Study questions: nanobody candidates against a cupin domain-containing protein

The target is a cupin domain-containing protein from Hyphomicrobiales, and the binder is a nanobody.

Target sequence: MTGASQTVITRAEERPREAWDDPAKGSVAWHTLFSADITPTDSLSAGIAILPPGGTNPPHRHAEAELYFILEGNGVLTVDGLESPVGKGAAIFIPGQAWHSLRNEGDAELRLFYVFPTGRFSDVIYEFSD

Starting nanobody sequence: QVQLQESGGGLVQAGSSLRLACAATGSTRNIRNMGWYRQAPGKQRGMVAIISRSGRTKYADSVKGRFTISRDNAKNTVYLQMNSLKPEDTATYYCHAQYLEISPEYHRMKDYWGQGTQVTVSS

Every structure, contact and outcome below is computed, judged from predicted models of the interface, and none has been measured. Residues are numbered sequentially along each chain.

1. In the starting design, the binder's Ser54, in CDR2, hydrogen-bonds to the target's Asp123. Met109, in CDR3, forms backbone hydrogen bonds with the target's Ala19 and Asp21 and lies against its Trp20. What happens when a candidate combines Ser54 to Tyr with Met109 to Asn? Result: predicted affinity decreases, and the starting design remains the running best. The model cannot place the new side chains with confidence, so their contacts are unknown. One likely factor is that polar Asn suits the surface of Trp20 less well than Met does, though the pair cannot be separated.

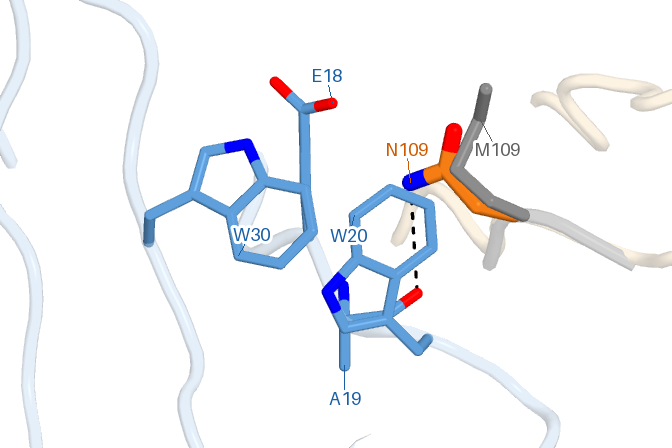
Met109 to Asn in close-up, with the old side chain gray, the new one orange, and the target's Glu18, Ala19, Trp20 and Trp30 blue. Throughout, dashed lines are the polar contacts of just the one model drawn; a bond that most other predictions lack is treated as absent in the text.

2. The binder's Arg56, in CDR2, forms a salt bridge with the target's Glu64 and rests against Asp123. Asp111, in CDR3, forms a salt bridge with the target's Lys25, although the target's Asp22, of like charge, is also close. How does a candidate with Arg56 to Asn and Asp111 to Leu fare? Result: the pair is predicted to be harmful, and the running best stays. No reliable arrangement emerges for either new residue. Both replacements remove a charge that had an opposite partner on the target, which probably contributes.

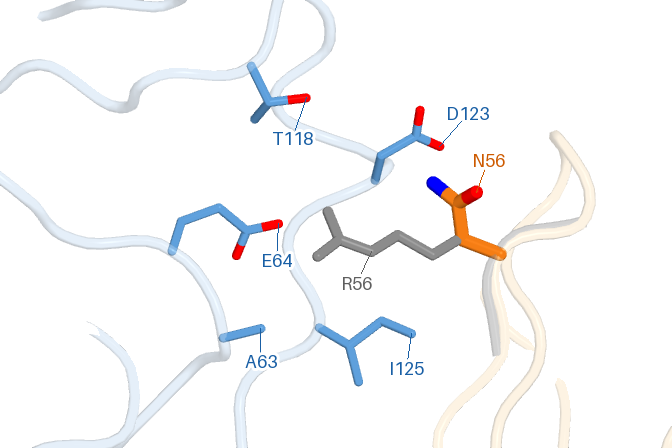
Arg56 to Asn, with the variant laid onto the earlier design's pose, near the target's Ala63, Glu64, Thr118, Asp123 and Ile125.

3. Gln98, in the binder's CDR3, makes only marginal contact with the target's Trp20, while Asp111 keeps its salt bridge with Lys25. What if Gln98 to Phe and Asp111 to Phe are made together? Result: this candidate falls behind the running best, which is unchanged, as predicted affinity decreases. The modelled position of the two Phe residues is too uncertain to read. Loss of the negative charge facing Lys25 is a plausible cause, but the part played by Phe98 is unknown.

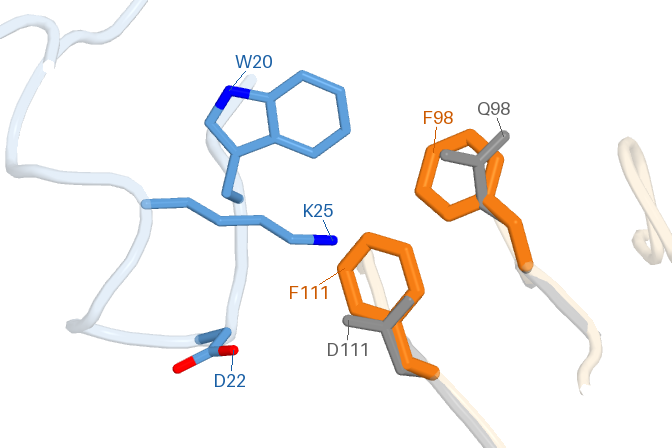
Asp111 to Phe and Gln98 to Phe, with the variant laid onto the earlier design's pose, near the target's Trp20, Asp22 and Lys25.

4. His107, in the binder's CDR3, sits against the target's Pro16, and its backbone hydrogen-bonds with Arg17 and Ala19. What does the single replacement His107 to Ile do? Result: it is predicted to be harmful here, so the running best is kept. The new interface is not confidently modelled. The recorded contacts do not explain the loss, since Ile also has a backbone and a nonpolar side chain that could sit near Pro16.

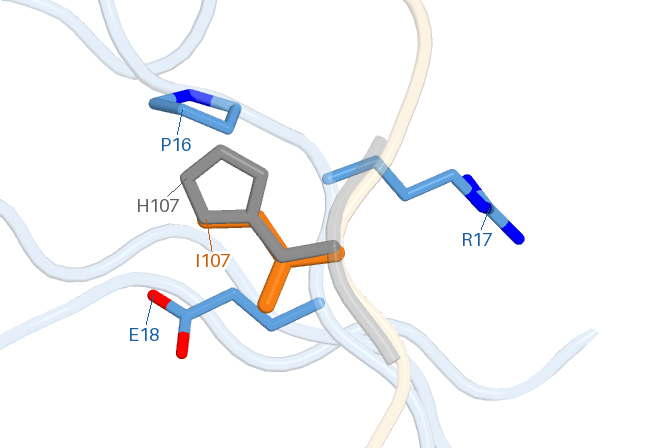
His107 to Ile in close-up, with the target's Pro16, Arg17 and Glu18.

5. Arg32, in the binder's CDR1, lies against the target's Ser122, and Ser54 in CDR2 hydrogen-bonds to Asp123. Does a candidate with Arg32 to Tyr and Ser54 to Thr do better or worse? Result: worse, with a decrease in predicted affinity, and the running best stands. Neither new side chain has a trustworthy position. The contacts leave the cause open: Thr keeps the hydroxyl group of Ser, and Tyr could in principle still cover Ser122.

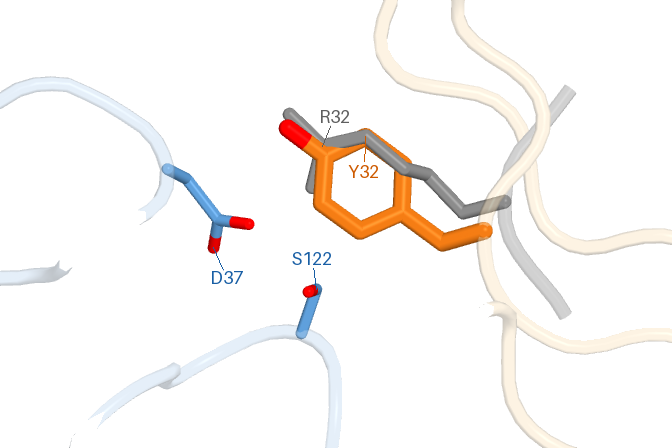
Arg32 to Tyr in close-up, with the target's Asp37 and Ser122.

6. The binder's Arg108, in CDR3, rests against the target's Asp21, and nearby Asp111 pairs with Lys25. What follows from Arg108 to Leu together with Asp111 to Thr? Result: predicted affinity decreases and the running best does not change. The model is unsure how the altered loop sits. Each replacement swaps a charged side chain for an uncharged one beside an oppositely charged target residue, a likely reason for the loss.

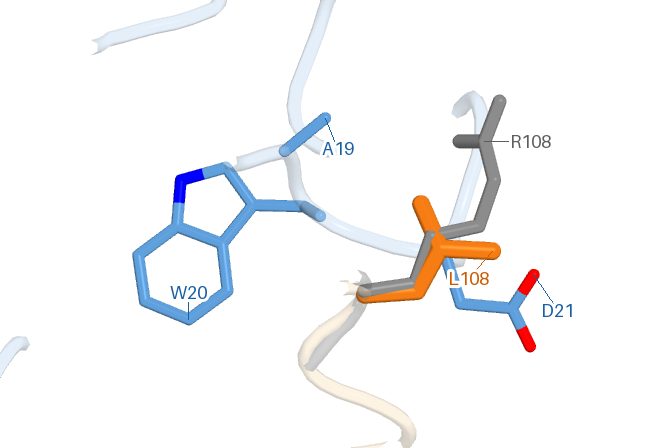
Arg108 to Leu in close-up, with the target's Ala19, Trp20 and Asp21.

7. Arg32 and Arg108 touch the target's Ser122 and Asp21 respectively. What if the first becomes Gly and the second Asn? Result: the candidate is predicted to be harmful, leaving the running best in place. Its contacts cannot be read with confidence. Gly has no side chain with which to cover Ser122, and Asn lacks the positive charge that suits Asp21; either change, or both, may matter.

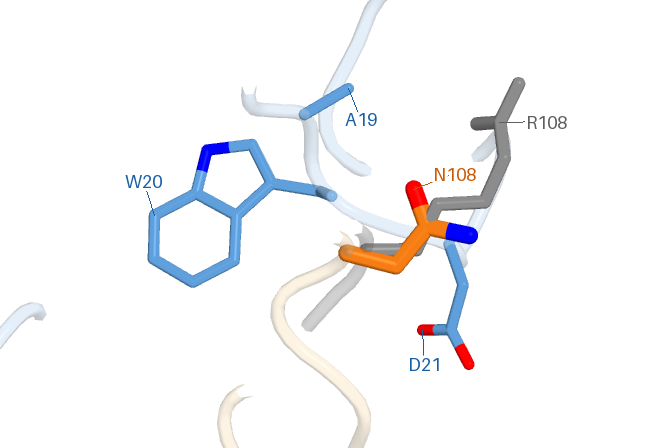
Arg108 to Asn in close-up, with the target's Ala19, Trp20 and Asp21.

8. Ser54 hydrogen-bonds to the target's Asp123, while Glu105, in the binder's CDR3, only grazes Pro16 and Arg17. How does a candidate with Ser54 to Trp and Glu105 to Ile compare? Result: it ranks below the running best, which is retained, because predicted affinity decreases. Neither residue settles into a dependable modelled position. Trp is far larger than Ser and may not fit where the small side chain did, but the effect of Ile105 is not isolated.

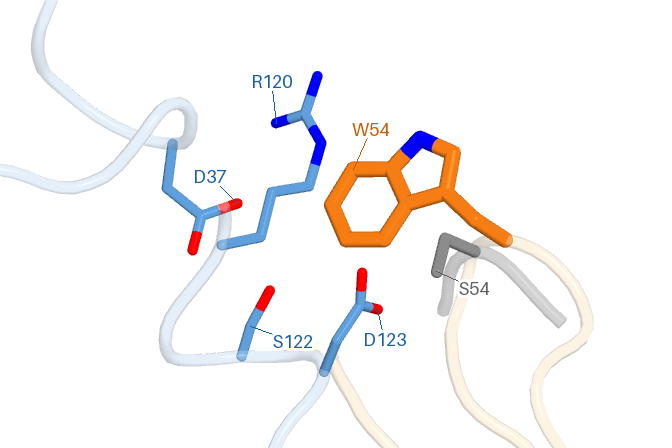
Ser54 to Trp in close-up, with the target's Asp37, Arg120, Ser122 and Asp123.

9. Ser52, in the binder's CDR2, hydrogen-bonds to the target's Asp123. What does Ser52 to Thr do on its own? Result: predicted affinity increases, and this candidate becomes the running best. Thr52 keeps the hydrogen bond and also rests against Asp123 and Ile125, while the binder's Lys58 loses its packing against Glu127. The likely gain comes from the extra methyl group, which adds nonpolar contact without giving up the hydroxyl.

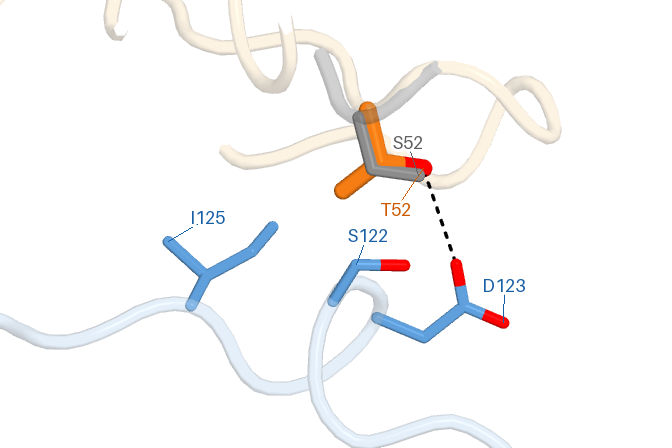
Ser52 to Thr in close-up, with the target's Ser122, Asp123 and Ile125.

10. In the running best, which now carries Thr52, His107 touches the target's Pro16 and Glu18 and its backbone hydrogen-bonds with Arg17 and Ala19. What does His107 to Val do alone? Result: it is predicted to be harmless, with affinity about level, and the running best is kept. Val107 retains all of these contacts, and the binder's Met109 additionally reaches the target's Trp30. Much of this position's role probably lies in its backbone, which the replacement leaves in place.

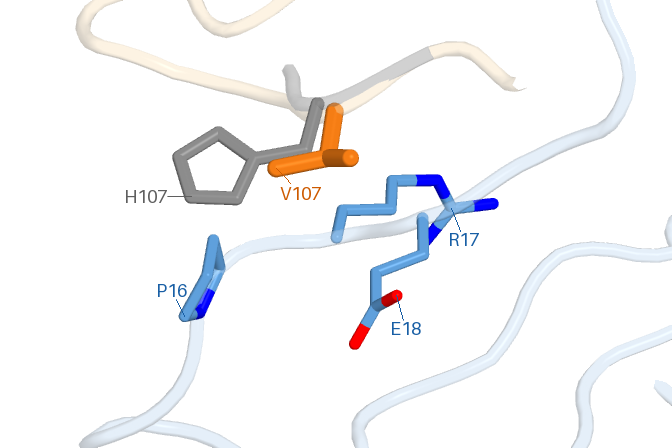
His107 to Val in close-up, with the target's Pro16, Arg17 and Glu18.

11. Thr52 hydrogen-bonds to the target's Asp123 and touches Ile125; Asp111 pairs with Lys25. What if Thr52 becomes Phe and Asp111 becomes Tyr? Result: predicted affinity decreases greatly, and the running best stays. No confident interface is modelled. Phe cannot supply the side-chain hydrogen bond to Asp123, and Tyr lacks the negative charge that suits Lys25, so both may contribute.

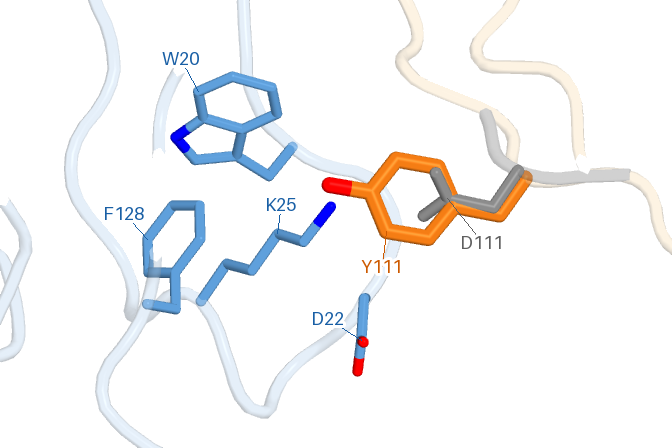
Asp111 to Tyr, with the variant laid onto the earlier design's pose, near the target's Trp20, Asp22, Lys25 and Phe128.

12. Arg56 forms a salt bridge with the target's Glu64 and hydrogen-bonds to the backbone of Asp123, while His107 makes its usual contacts with residues 16 to 19. How does a candidate with Arg56 to Lys and His107 to Val perform? Result: about as well as the running best, which is not replaced; the pair is predicted to be harmless. Lys56 keeps the salt bridge but not the hydrogen bond, and Val107 keeps every contact. Elsewhere, Met109 gains Trp30 and Arg108 loses its packing against Asp21. The preserved positive charge at 56 is a reasonable explanation for the small effect.

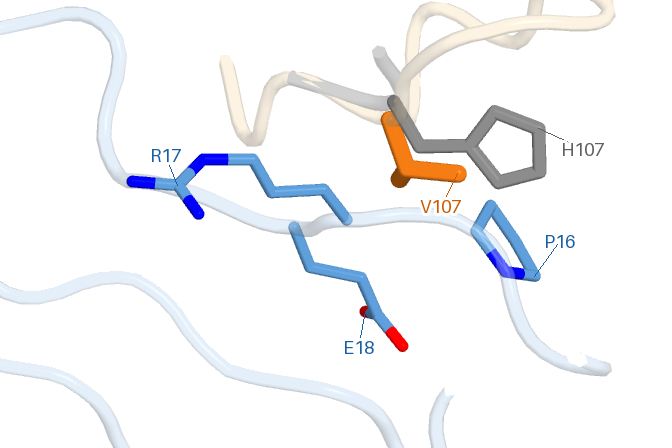
His107 to Val in close-up, from the candidate that also carries Arg56 to Lys, with the target's Pro16, Arg17 and Glu18.

13. What if Arg56 to Lys is instead joined by His107 to Arg, with the same two binder residues facing Glu64 and Asp123 on one side and Pro16 to Ala19 on the other? Result: predicted affinity is again roughly unchanged, so the running best carries on. Lys56 keeps both the salt bridge and the hydrogen bond to the backbone of Asp123, and also rests against that residue. Arg107 reproduces the contacts of His107. A long, charged side chain is thus tolerated at 107, probably because the backbone contacts persist.

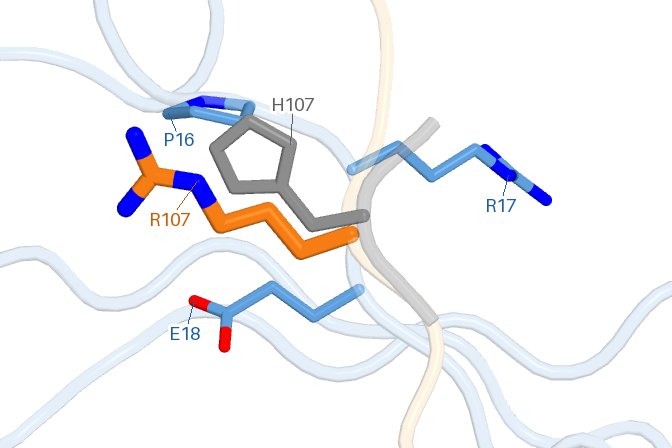
His107 to Arg in close-up, with the target's Pro16, Arg17 and Glu18.

14. Tyr106, in the binder's CDR3, lies against the target's Arg17, and Asp111 forms its salt bridge with Lys25. What happens with Tyr106 to Leu and Asp111 to Asn? Result: the pair is predicted to be very harmful, and the running best holds. The new contacts cannot be assigned. Asn is close to Asp in size but carries no charge, so a weakened attraction to Lys25 is one likely factor; the loss of the aromatic ring beside Arg17 may be another.

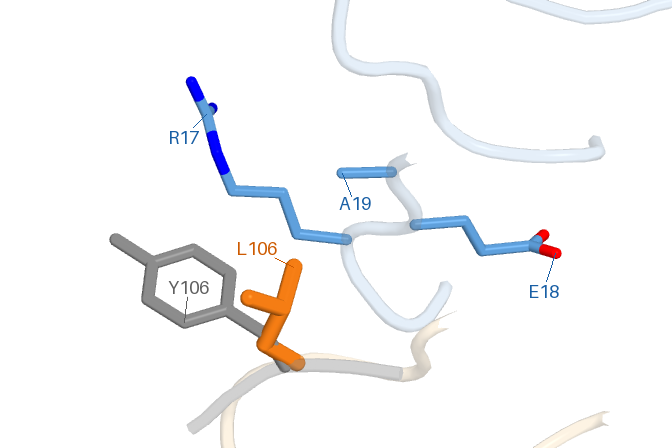
Tyr106 to Leu in close-up, with the target's Arg17, Glu18 and Ala19.

15. Glu105 has no steady contact with the target, while its neighbor His107 touches Pro16 and Glu18 and holds Arg17 and Ala19 through its backbone. What does a candidate with Glu105 to Gly and His107 to Ile do? Result: predicted affinity increases greatly, and this candidate becomes the running best. The backbone of Gly105 now hydrogen-bonds with the target's Arg17, Ile107 keeps all the contacts of His107, and Met109 gains Trp30. With no side chain, Gly may let the loop come closer to the target, but the two replacements were not separated.

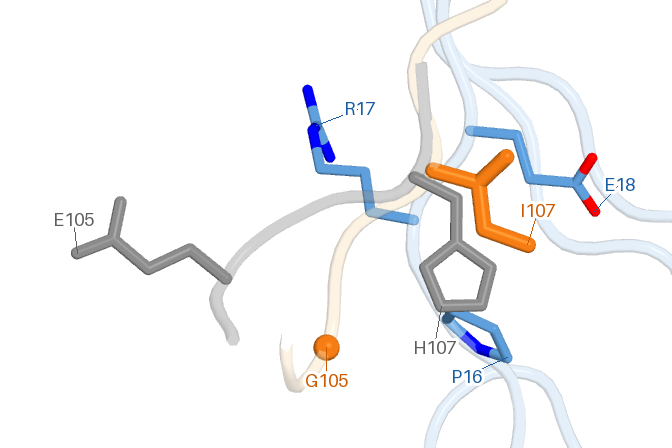
His107 to Ile and Glu105 to Gly in close-up, with the target's Pro16, Arg17 and Glu18.

16. The running best now carries Thr52, Gly105 and Ile107. Its Asn33, in CDR1, makes only slight contact with the target's Ser122 and Ile125, and its Tyr99, in CDR3, has no steady contact. What do Asn33 to Gln and Tyr99 to Ala do together? Result: the pair is predicted to be very helpful, and it becomes the running best. The side chain of Gln33 hydrogen-bonds to the backbone of Ser122 and Val124, whereas Ala99 still has no steady contact. The longer Gln side chain probably reaches what Asn could not, though any contribution from Ala99 remains unknown.

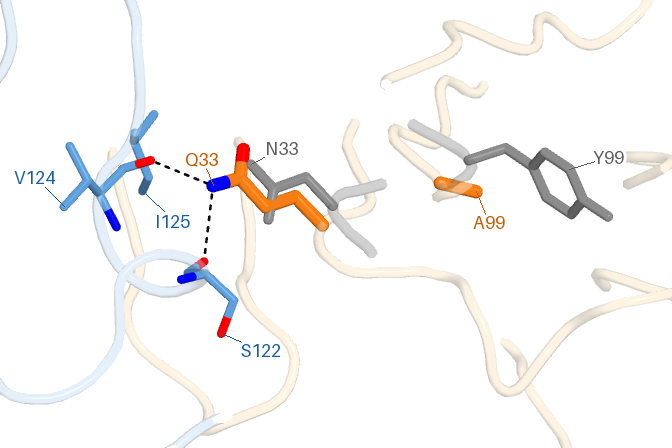
Asn33 to Gln and Tyr99 to Ala in close-up, with the target's Ser122, Val124 and Ile125.

17. Ile50, in the binder's CDR2, lies against the target's Ile125, and Arg56 pairs with Glu64 while resting against Asp123. Does Ile50 to Val with Arg56 to Lys change the picture? Result: hardly; the pair is predicted to be harmless, and the running best stays. Val50 still covers Ile125, and Lys56 keeps its contacts while adding a hydrogen bond to the backbone of Asp123. Both replacements conserve the character of the original side chain, which likely explains the level result.

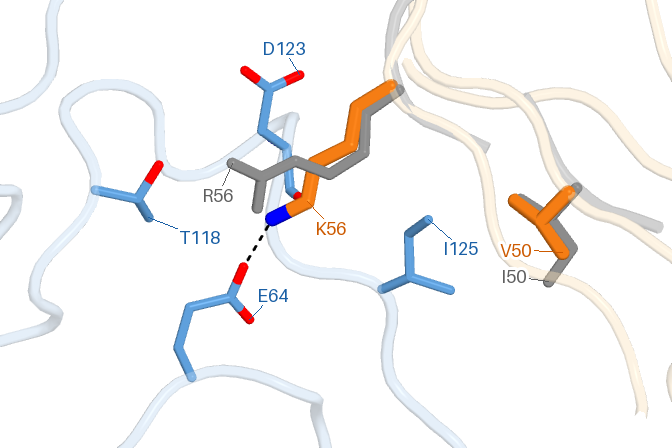
Arg56 to Lys and Ile50 to Val in close-up, with the target's Glu64, Thr118, Asp123 and Ile125.

The overall best is the candidate from question 16, predicted to be far better than the starting design. It carries Gln33, Thr52, Ala99, Gly105 and Ile107.

Final nanobody sequence: QVQLQESGGGLVQAGSSLRLACAATGSTRNIRQMGWYRQAPGKQRGMVAIITRSGRTKYADSVKGRFTISRDNAKNTVYLQMNSLKPEDTATYYCHAQALEISPGYIRMKDYWGQGTQVTVSS

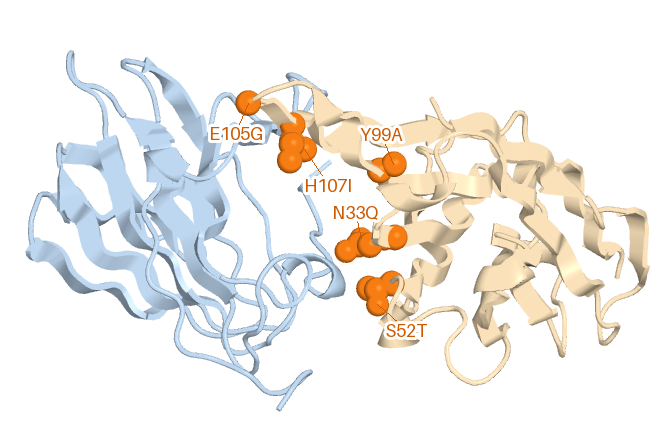
The whole final complex, with the target pale blue, the binder pale orange, and the side chains that differ from the start shown as orange spheres.

What this target wants from a binder

The predictions favor a CDR3 that lines up with the target's residues 16 to 21 through its backbone. Position 107 accepts Val, and also Arg when paired with Lys56, at little cost. Ile there loses in the starting design but belongs to a strongly improved pair with Gly105, so its value seems to depend on context. Gly at 105 offers a backbone contact with Arg17, although its separate effect is untested.

Around Asp123 and Ile125, the predictions favor a small side chain at 52 that combines a hydroxyl with a little nonpolar surface: Thr beats Ser in a direct test. A nonpolar residue, Ile or Val, suits 50, and a positive charge, Arg or Lys, suits 56 opposite Glu64. At 33, Gln looks promising for reaching the backbone of Ser122 and Val124, with the caveat that it arrived together with Ala99.

The clearest warning concerns Asp111. Leu, Phe, Thr, Tyr and Asn all appear there in losing pairs, and all lack the negative charge that faces Lys25. Keeping Ser54 is also prudent, since Tyr, Thr and Trp each appear in losing pairs. The same caution applies to Arg32, Tyr106, Arg108 and Met109, whose replacements were never tested alone. In short, the predictions favor keeping matched charges and backbone contacts, and making small changes that add contact without removing a hydrogen bond.